The target is a putative L-fuculose phosphate aldolase from Streptomyces. The site consists mostly of loops, with a few helical residues, and the binder is a nanobody.

Target sequence: MSGPRPSKEFPLHTAFYQRDAEARAVVHLHSRQATGASCLEPWSDKSALPPLTPYFVMRVGQTPLLPYAPPGDREQAERMRALPFPFRAALLQNHGPVVTGTSVRAAVETVVELEETAALLLALGSSAARLLTAEEARELARRYESPWGD

Starting nanobody: QVQLQESGGGLVQPGGSLRLSCAASGFTVSTYLMGWFRQAPGKEREFVAASIVANDVTNYADSVKGRFTISTDNAKNTVYLQMNSLNSGDTAVYYCAASRSQIARPRIPEFYDYWGQGTQVTVSS

Folding the sequences together gives this model.
């Protein structure tokens, strides 16, 4: 997709394109469950969402939480651009997801899987849950060329 | 039966180092969310560090990043907190904690199921 008109989120869109030469679309939606997850403390420094399912690892990958900033904040966009690990999706704290893809369709499919993973996380709450191990996640990420780890 | 026993606290000069240990029994530390918290007199308990070894996850409070390191010896089923460059703000009782849930939010003490009795760290001025 060619870039949309500039908006309050334009710096984040530009930052994604600067990070990924193959990116062709950036999508920001008000996905309810992902927005809810953005209100929680992140699971790790690299991902707000844990590796609950192989589909999350394969289709989305690690999804950093960007600390709250007003829409259009240039410093938030620069912090995202400068993160030293790969990702195709990020959560904006108290706001929602921003996702990149090789097409609008690919980006939307990533947002849908991100939403499903967030829904699962919120439904599990503090339940004792087994996650994919680091080794299991790395193998999936290698096989499906998804962003996980360094 | 789950038990956590902290050790290694003591008196240390500013700029000094200490290594805290948390010996665990009744579960395997590498698959649990393991955390360190601290509480100074008259203050709320605050998050220090956490890890889930099985997931290669570590988290640190901003106030200790770069100075403290959480680590694990799986053979001894023990979690460590290496504390370097200590200052008076680090004086507190330090608690080891564990959560059965790898999806628990590591900075929130209410998500931890098990707690040790604590070990005192005092940084003298």

Residues are numbered sequentially along each chain, not by an antibody scheme. At the start, the binder's CDR2 loop lies against target Trp43, Ser44, Leu132, Ala134 and Arg138. Its CDR3 loop meets target Leu40, Glu41, Trp43, Pro50 and the stretch from Leu121 to Leu131. All structures and binding changes here are computed predictions, not measurements. Each mutant is made from the working design, the best one so far, and compared with it.

## Mutant 1: F111Y

Q: Would F111Y help or hurt the interaction with the target?

A: Neither, really: predicted binding is about the same. Either ring at this CDR3 position rests against target Ser126, and the added hydroxyl finds no new partner. Binder Arg107 loses its salt bridge to target Glu41 without an evident net cost. The working design keeps Phe111.

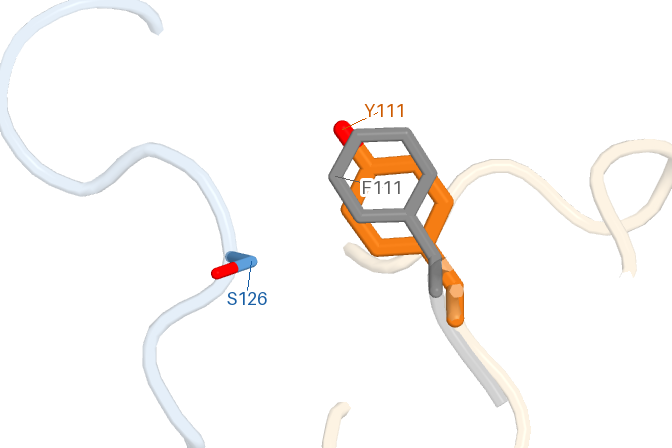
F111Y beside target Ser126, with the old side chain in gray, the new one in orange and the target in blue. Each close-up shows one of several predicted models, with close polar atoms joined by dashes; the discussion ignores those that don't recur across predictions.

## Mutant 2: I103Q

Q: Could I103Q cost the binder some of its grip on the target?

A: No, the predicted grip tightens. In CDR3, Ile103 sits among target Pro50, Leu121, Leu124, Ala129 and Leu131. Glutamine still touches the first two and adds hydrogen bonds to the backbone of target Gly125 and Ser127. Its amide seems to suit the polar rim of this hydrophobic patch.

Binder Ser101 also gains a bond to the target's Ser126 backbone, while binder Gln102 loses its hydrogen bond to target Leu131 and binder Arg107 its salt bridge. I103Q enters the working design.

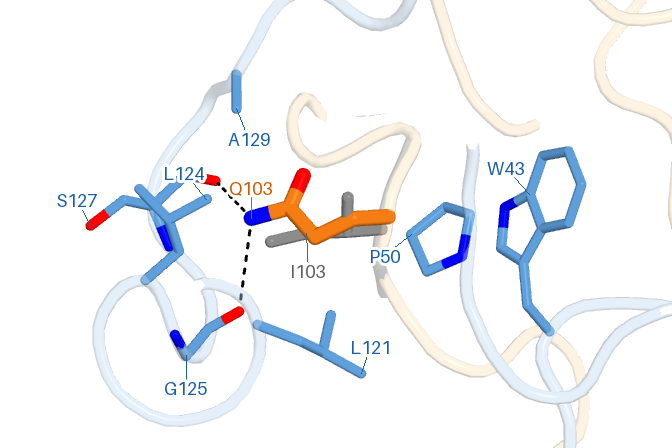
I103Q among target residues including Pro50, Leu121, Gly125 and Ser127.

## Mutant 3: N55W and Q103I

Q: Does combining N55W with Q103I hurt binding?

A: Yes, predicted binding falls sharply. Asn55 in CDR2 lies against target Trp43 and hydrogen-bonds to the backbone of target Leu132, while binder Gln103 has its own backbone bonds. The mutant cannot be placed reliably, so its contacts are unknown. It amounts to the starting nanobody plus N55W, which suggests that the bulky tryptophan fits poorly. Both mutations are dropped.

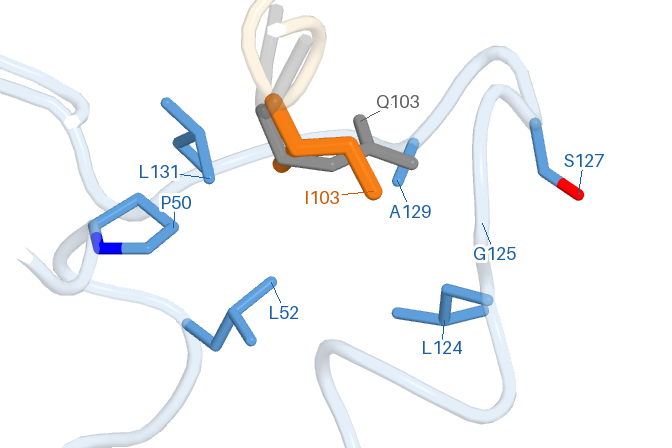
Q103I with target residues including Pro50, Leu124, Gly125 and Ser127.

## Mutant 4: R105Q

Q: Would R105Q help or hurt the interaction?

A: It helps greatly in the model. Arginine and glutamine at this CDR3 position both lie against target Leu40 and Glu41, so the contacts do not explain the gain. Arginine forms no salt bridge here despite its acidic neighbour, and a shorter, neutral side chain may be easier to accommodate. R105Q joins I103Q in the working design.

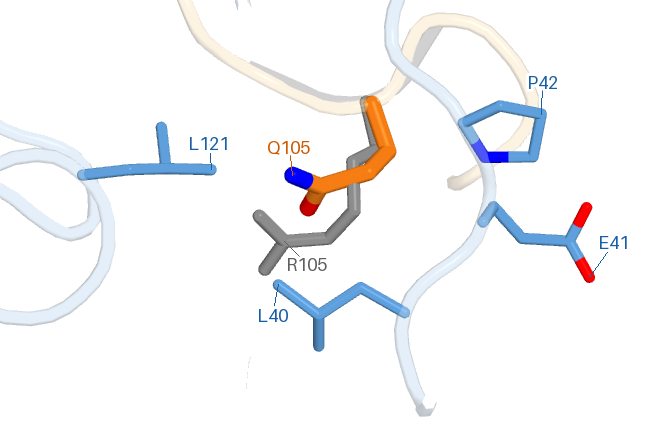
R105Q with target Leu40, Glu41, Pro42 and Leu121.

## Mutant 5: D56N and S101N

Q: Could D56N with S101N cost the binder some grip?

A: Yes, the computed grip loosens a great deal. Asp56 in CDR2 touches target Ala134 and forms a salt bridge with target Arg138; neutral asparagine loses the bridge and most of the contact. In CDR3, Ser101 bonds to the backbone of target Ser126 and Ser127, whereas asparagine keeps only the first bond and leans on target Ala128. Either loss could be responsible, and neither mutation is kept.

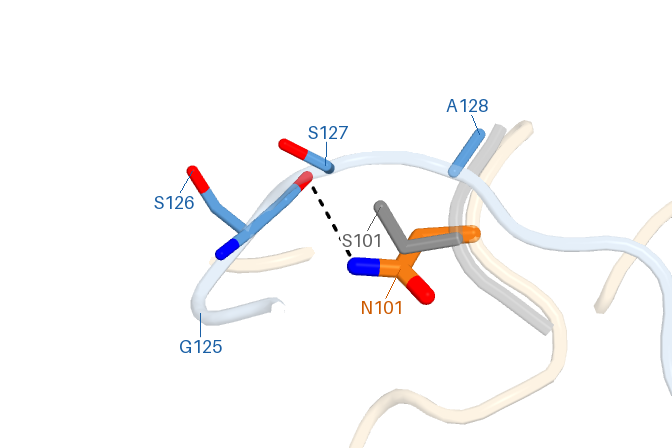
S101N beside the target loop from Gly125 to Ala128.

## Mutant 6: I52W

Q: Does I52W hurt the nanobody's binding?

A: Yes, it is predicted to hurt badly. Ile52 in CDR2 sits against target Trp43, and with tryptophan the model finds no dependable arrangement of the complex. A second large ring probably lacks room there. Ile52 stays.

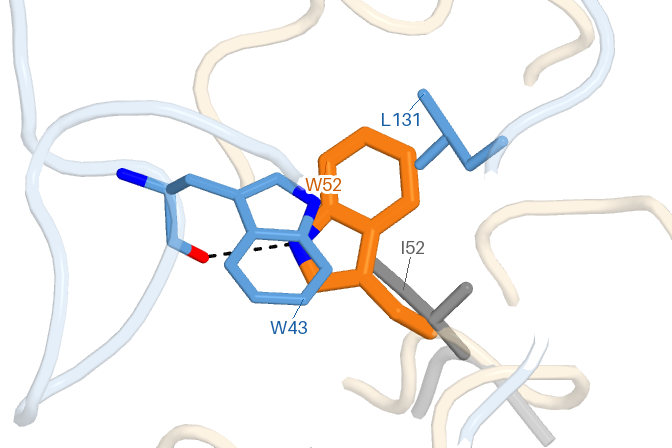
I52W with target Trp43 and Leu131.

## Mutant 7: R100F

Q: Would R100F strengthen or weaken the interaction?

A: It weakens the modelled interaction greatly. Arg100 in CDR3 only grazes target Ala128 and Ala129. Phenylalanine settles against Ala128, but binder Ser101 loses its bond to the target's Ser126 backbone. The ring may disturb the neighbouring polar contacts, or arginine may support the loop in a way the contacts do not reveal. Arg100 stays.

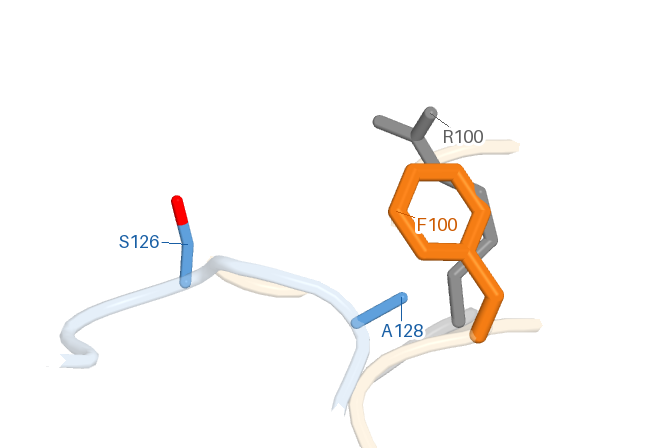
R100F with target Ser126 and Ala128.

## Mutant 8: Q105M

Q: Could Q105M loosen the binder's hold on the target?

A: Yes, the predicted hold loosens. Binder Gln105 touches target Leu40 and Glu41; methionine leaves Leu40 and spreads over target Glu41, Pro42, Trp43 and Leu121. Wider contact is no advantage here. Since glutamine outperforms both arginine and methionine, the position appears to prefer a neutral, polar side chain. Gln105 is retained.

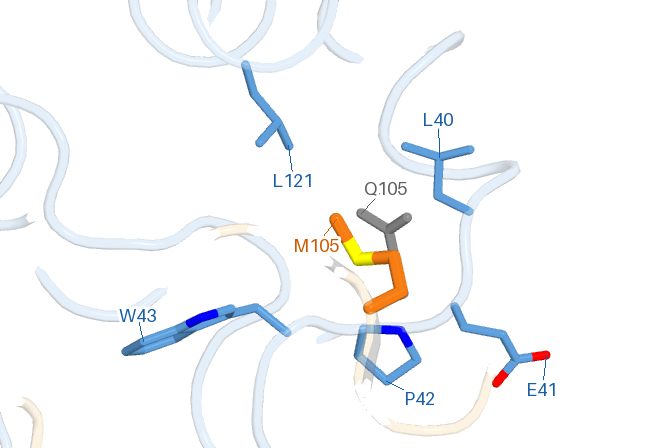
Q105M with target Leu40 through Trp43, and Leu121.

## Mutant 9: R100E and S101W

Q: Does pairing R100E with S101W hurt binding?

A: Yes, computed binding is much weaker. Binder Glu100 presses on target Ala128, which arginine only brushes. Binder Trp101 covers target Gly125, Ser126 and Ala128, keeping the backbone bond to Ser127 but losing the one to Ser126. Binder Gln103 also shifts a bond from target Gly125 to Ala129. The effects of charge reversal and added bulk cannot be separated, and both mutations are discarded.

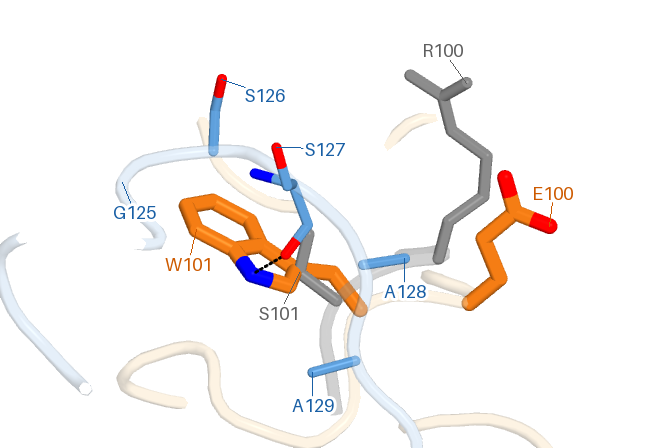
R100E and S101W along target Gly125 through Ala129.

## Mutant 10: N59R

Q: Would N59R help or hurt the interaction?

A: It hurts the predicted interaction severely. Asn59 in CDR2 hydrogen-bonds to the backbone of target Trp43. Arginine instead bonds to the target's Pro42 backbone, touches Ser44 and forms a salt bridge with Asp45. Meanwhile, binder Ser101 and Pro106 lose their packing against target Ser126 and Trp43, respectively, and binder Gln103 loses its bond to target Gly125. The local gains seem to come at the expense of CDR3's fit, and the mutation is dropped.

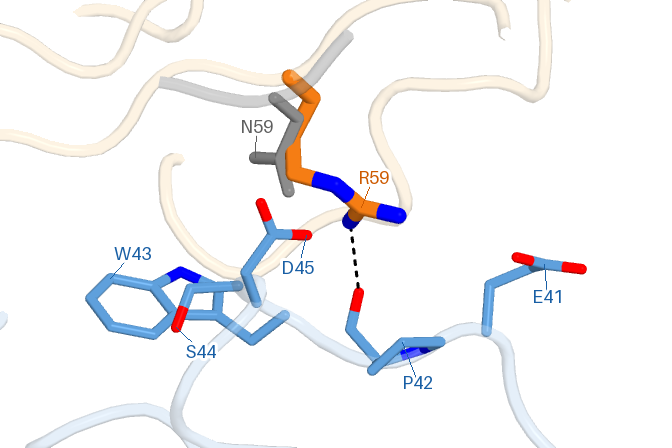
N59R beside the target loop from Glu41 to Asp45.

## Mutant 11: R100T and F111L

Q: Could R100T with F111L cost the binder some grip?

A: Yes, the grip is expected to loosen. Binder Thr100, like arginine, merely skims target Ala128 and Ala129, while binder Leu111 hardly reaches target Ser126, where phenylalanine rests. Binder Asn55 and Gln102 gain contacts with target Leu131, so the contacts give no clear explanation. Neither mutation is carried forward.

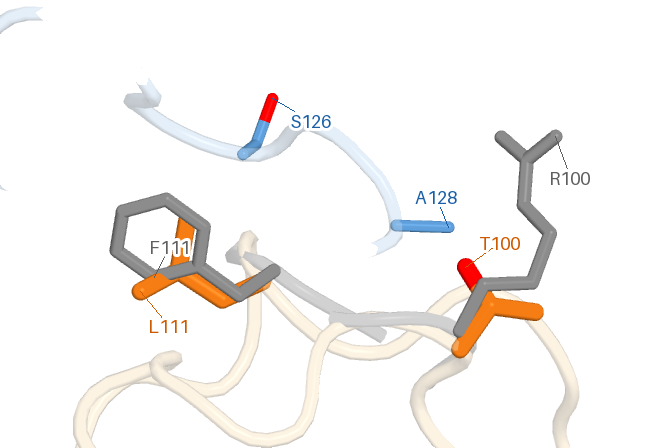
R100T and F111L with target Ser126 and Ala128.

## Mutant 12: N55L and R107K

Q: Does N55L together with R107K hurt binding?

A: Yes, modelled binding drops steeply. Binder Leu55 touches target Trp43 and Leu131 but cannot make asparagine's hydrogen bond to the target's Leu132 backbone. Its CDR2 neighbours Ile52, Asp56 and Val57 all lose packing. At binder position 107, both arginine and lysine make only glancing contact. This points toward N55L, though no mutant isolates it. The working design is unchanged.

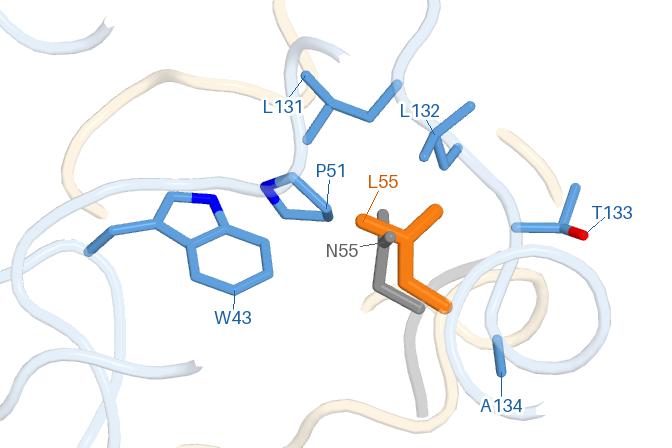
N55L with target Trp43, Pro51 and Leu131 through Ala134.

## Mutant 13: Q103Y

Q: Would Q103Y help or hurt the interaction?

A: It hurts by a wide margin in the prediction. Tyrosine keeps glutamine's partners, adds a bond to the backbone of target Leu124 and touches much of the following loop. However, binder Ser101 loses both its bond and its packing with target Ser126. Taken with the isoleucine result, this suggests that position 103 needs hydrogen bonding from a side chain slim enough to leave its neighbours in place. Gln103 stays.

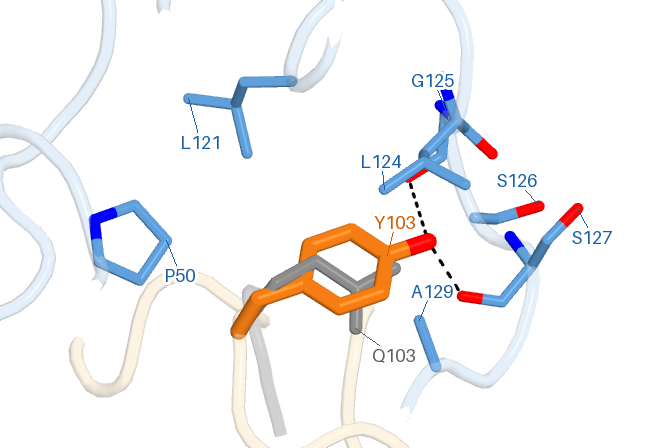
Q103Y with target Pro50, Leu121, Leu124 through Ser127, and Ala129.

## Mutant 14: S101D

Q: Could S101D weaken the binder's grip?

A: Yes, the predicted grip is far weaker. Binder Ser101 bonds to the backbone of target Ser126 and Ser127, whereas the aspartate mutant has no trustworthy placement. Serine can donate a hydrogen bond, while a carboxylate cannot and may be repelled by backbone oxygens. The asparagine and tryptophan mutants also fit a preference for a small hydroxyl, although each carries a second mutation. Ser101 stays.

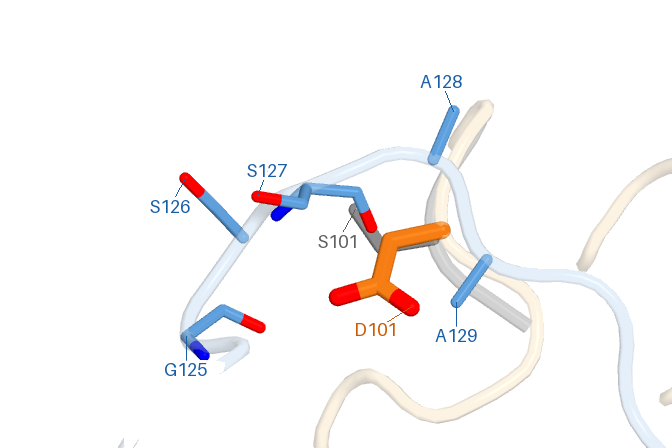
S101D laid onto the working design's pose, beside target Gly125 through Ala129.

## Mutant 15: N59L and F111N

Q: Does combining N59L with F111N hurt binding?

A: No, it is predicted to help. Binder Leu59 trades asparagine's bond to the target's Trp43 backbone for packing against target Ser44 and Asp45, without the CDR3 losses seen with arginine. Binder Asn111 gives up phenylalanine's contact with target Ser126 and finds no steady replacement. The leucine packing is a plausible source of the gain, but neither mutation is tested alone. Both enter the working design.

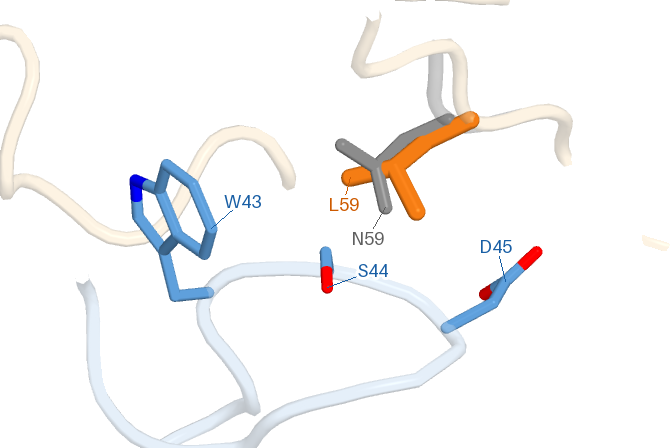
N59L with target Trp43, Ser44 and Asp45.

## What this target wants

The best design carries N59L, I103Q, R105Q and F111N. It is predicted to bind far better than the starting nanobody, and its interface is modelled with confidence.

Final sequence: QVQLQESGGGLVQPGGSLRLSCAASGFTVSTYLMGWFRQAPGKEREFVAASIVANDVTLYADSVKGRFTISTDNAKNTVYLQMNSLNSGDTAVYYCAASRSQQAQPRIPENYDYWGQGTQVTVSS

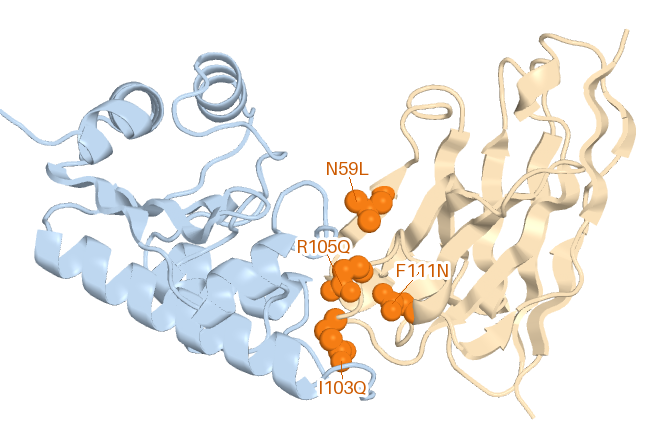
The final complex, with the target in pale blue, the binder in pale orange and the side chains that differ from the start as orange spheres.

In CDR3, the predictions favor neutral, polar side chains of modest size. Binder Ser101 and Gln103 bond to the target backbone from Gly125 to Ser127, and binder Gln105 lies against target Leu40 and Glu41. They also favor keeping binder Arg100 despite its slight contact, whereas position 111 need not touch the target.

In CDR2, they favor aliphatic side chains at 52, 57 and 59, against the target stretch from Trp43 to Asp45. Two polar anchors appear worth preserving, although each is changed only in a double mutant: binder Asn55 for the backbone of target Leu132, and binder Asp56 for target Arg138.

The predictions argue against large rings at binder positions 52, 100 and 103, and probably at 55 and 101. They also disfavor aspartate at 101, arginine at 59 or 105, and methionine at 105. Extra contacts, even a salt bridge, bring no predicted benefit in the mutants that disturb CDR3's bonds to target Gly125 through Ser127.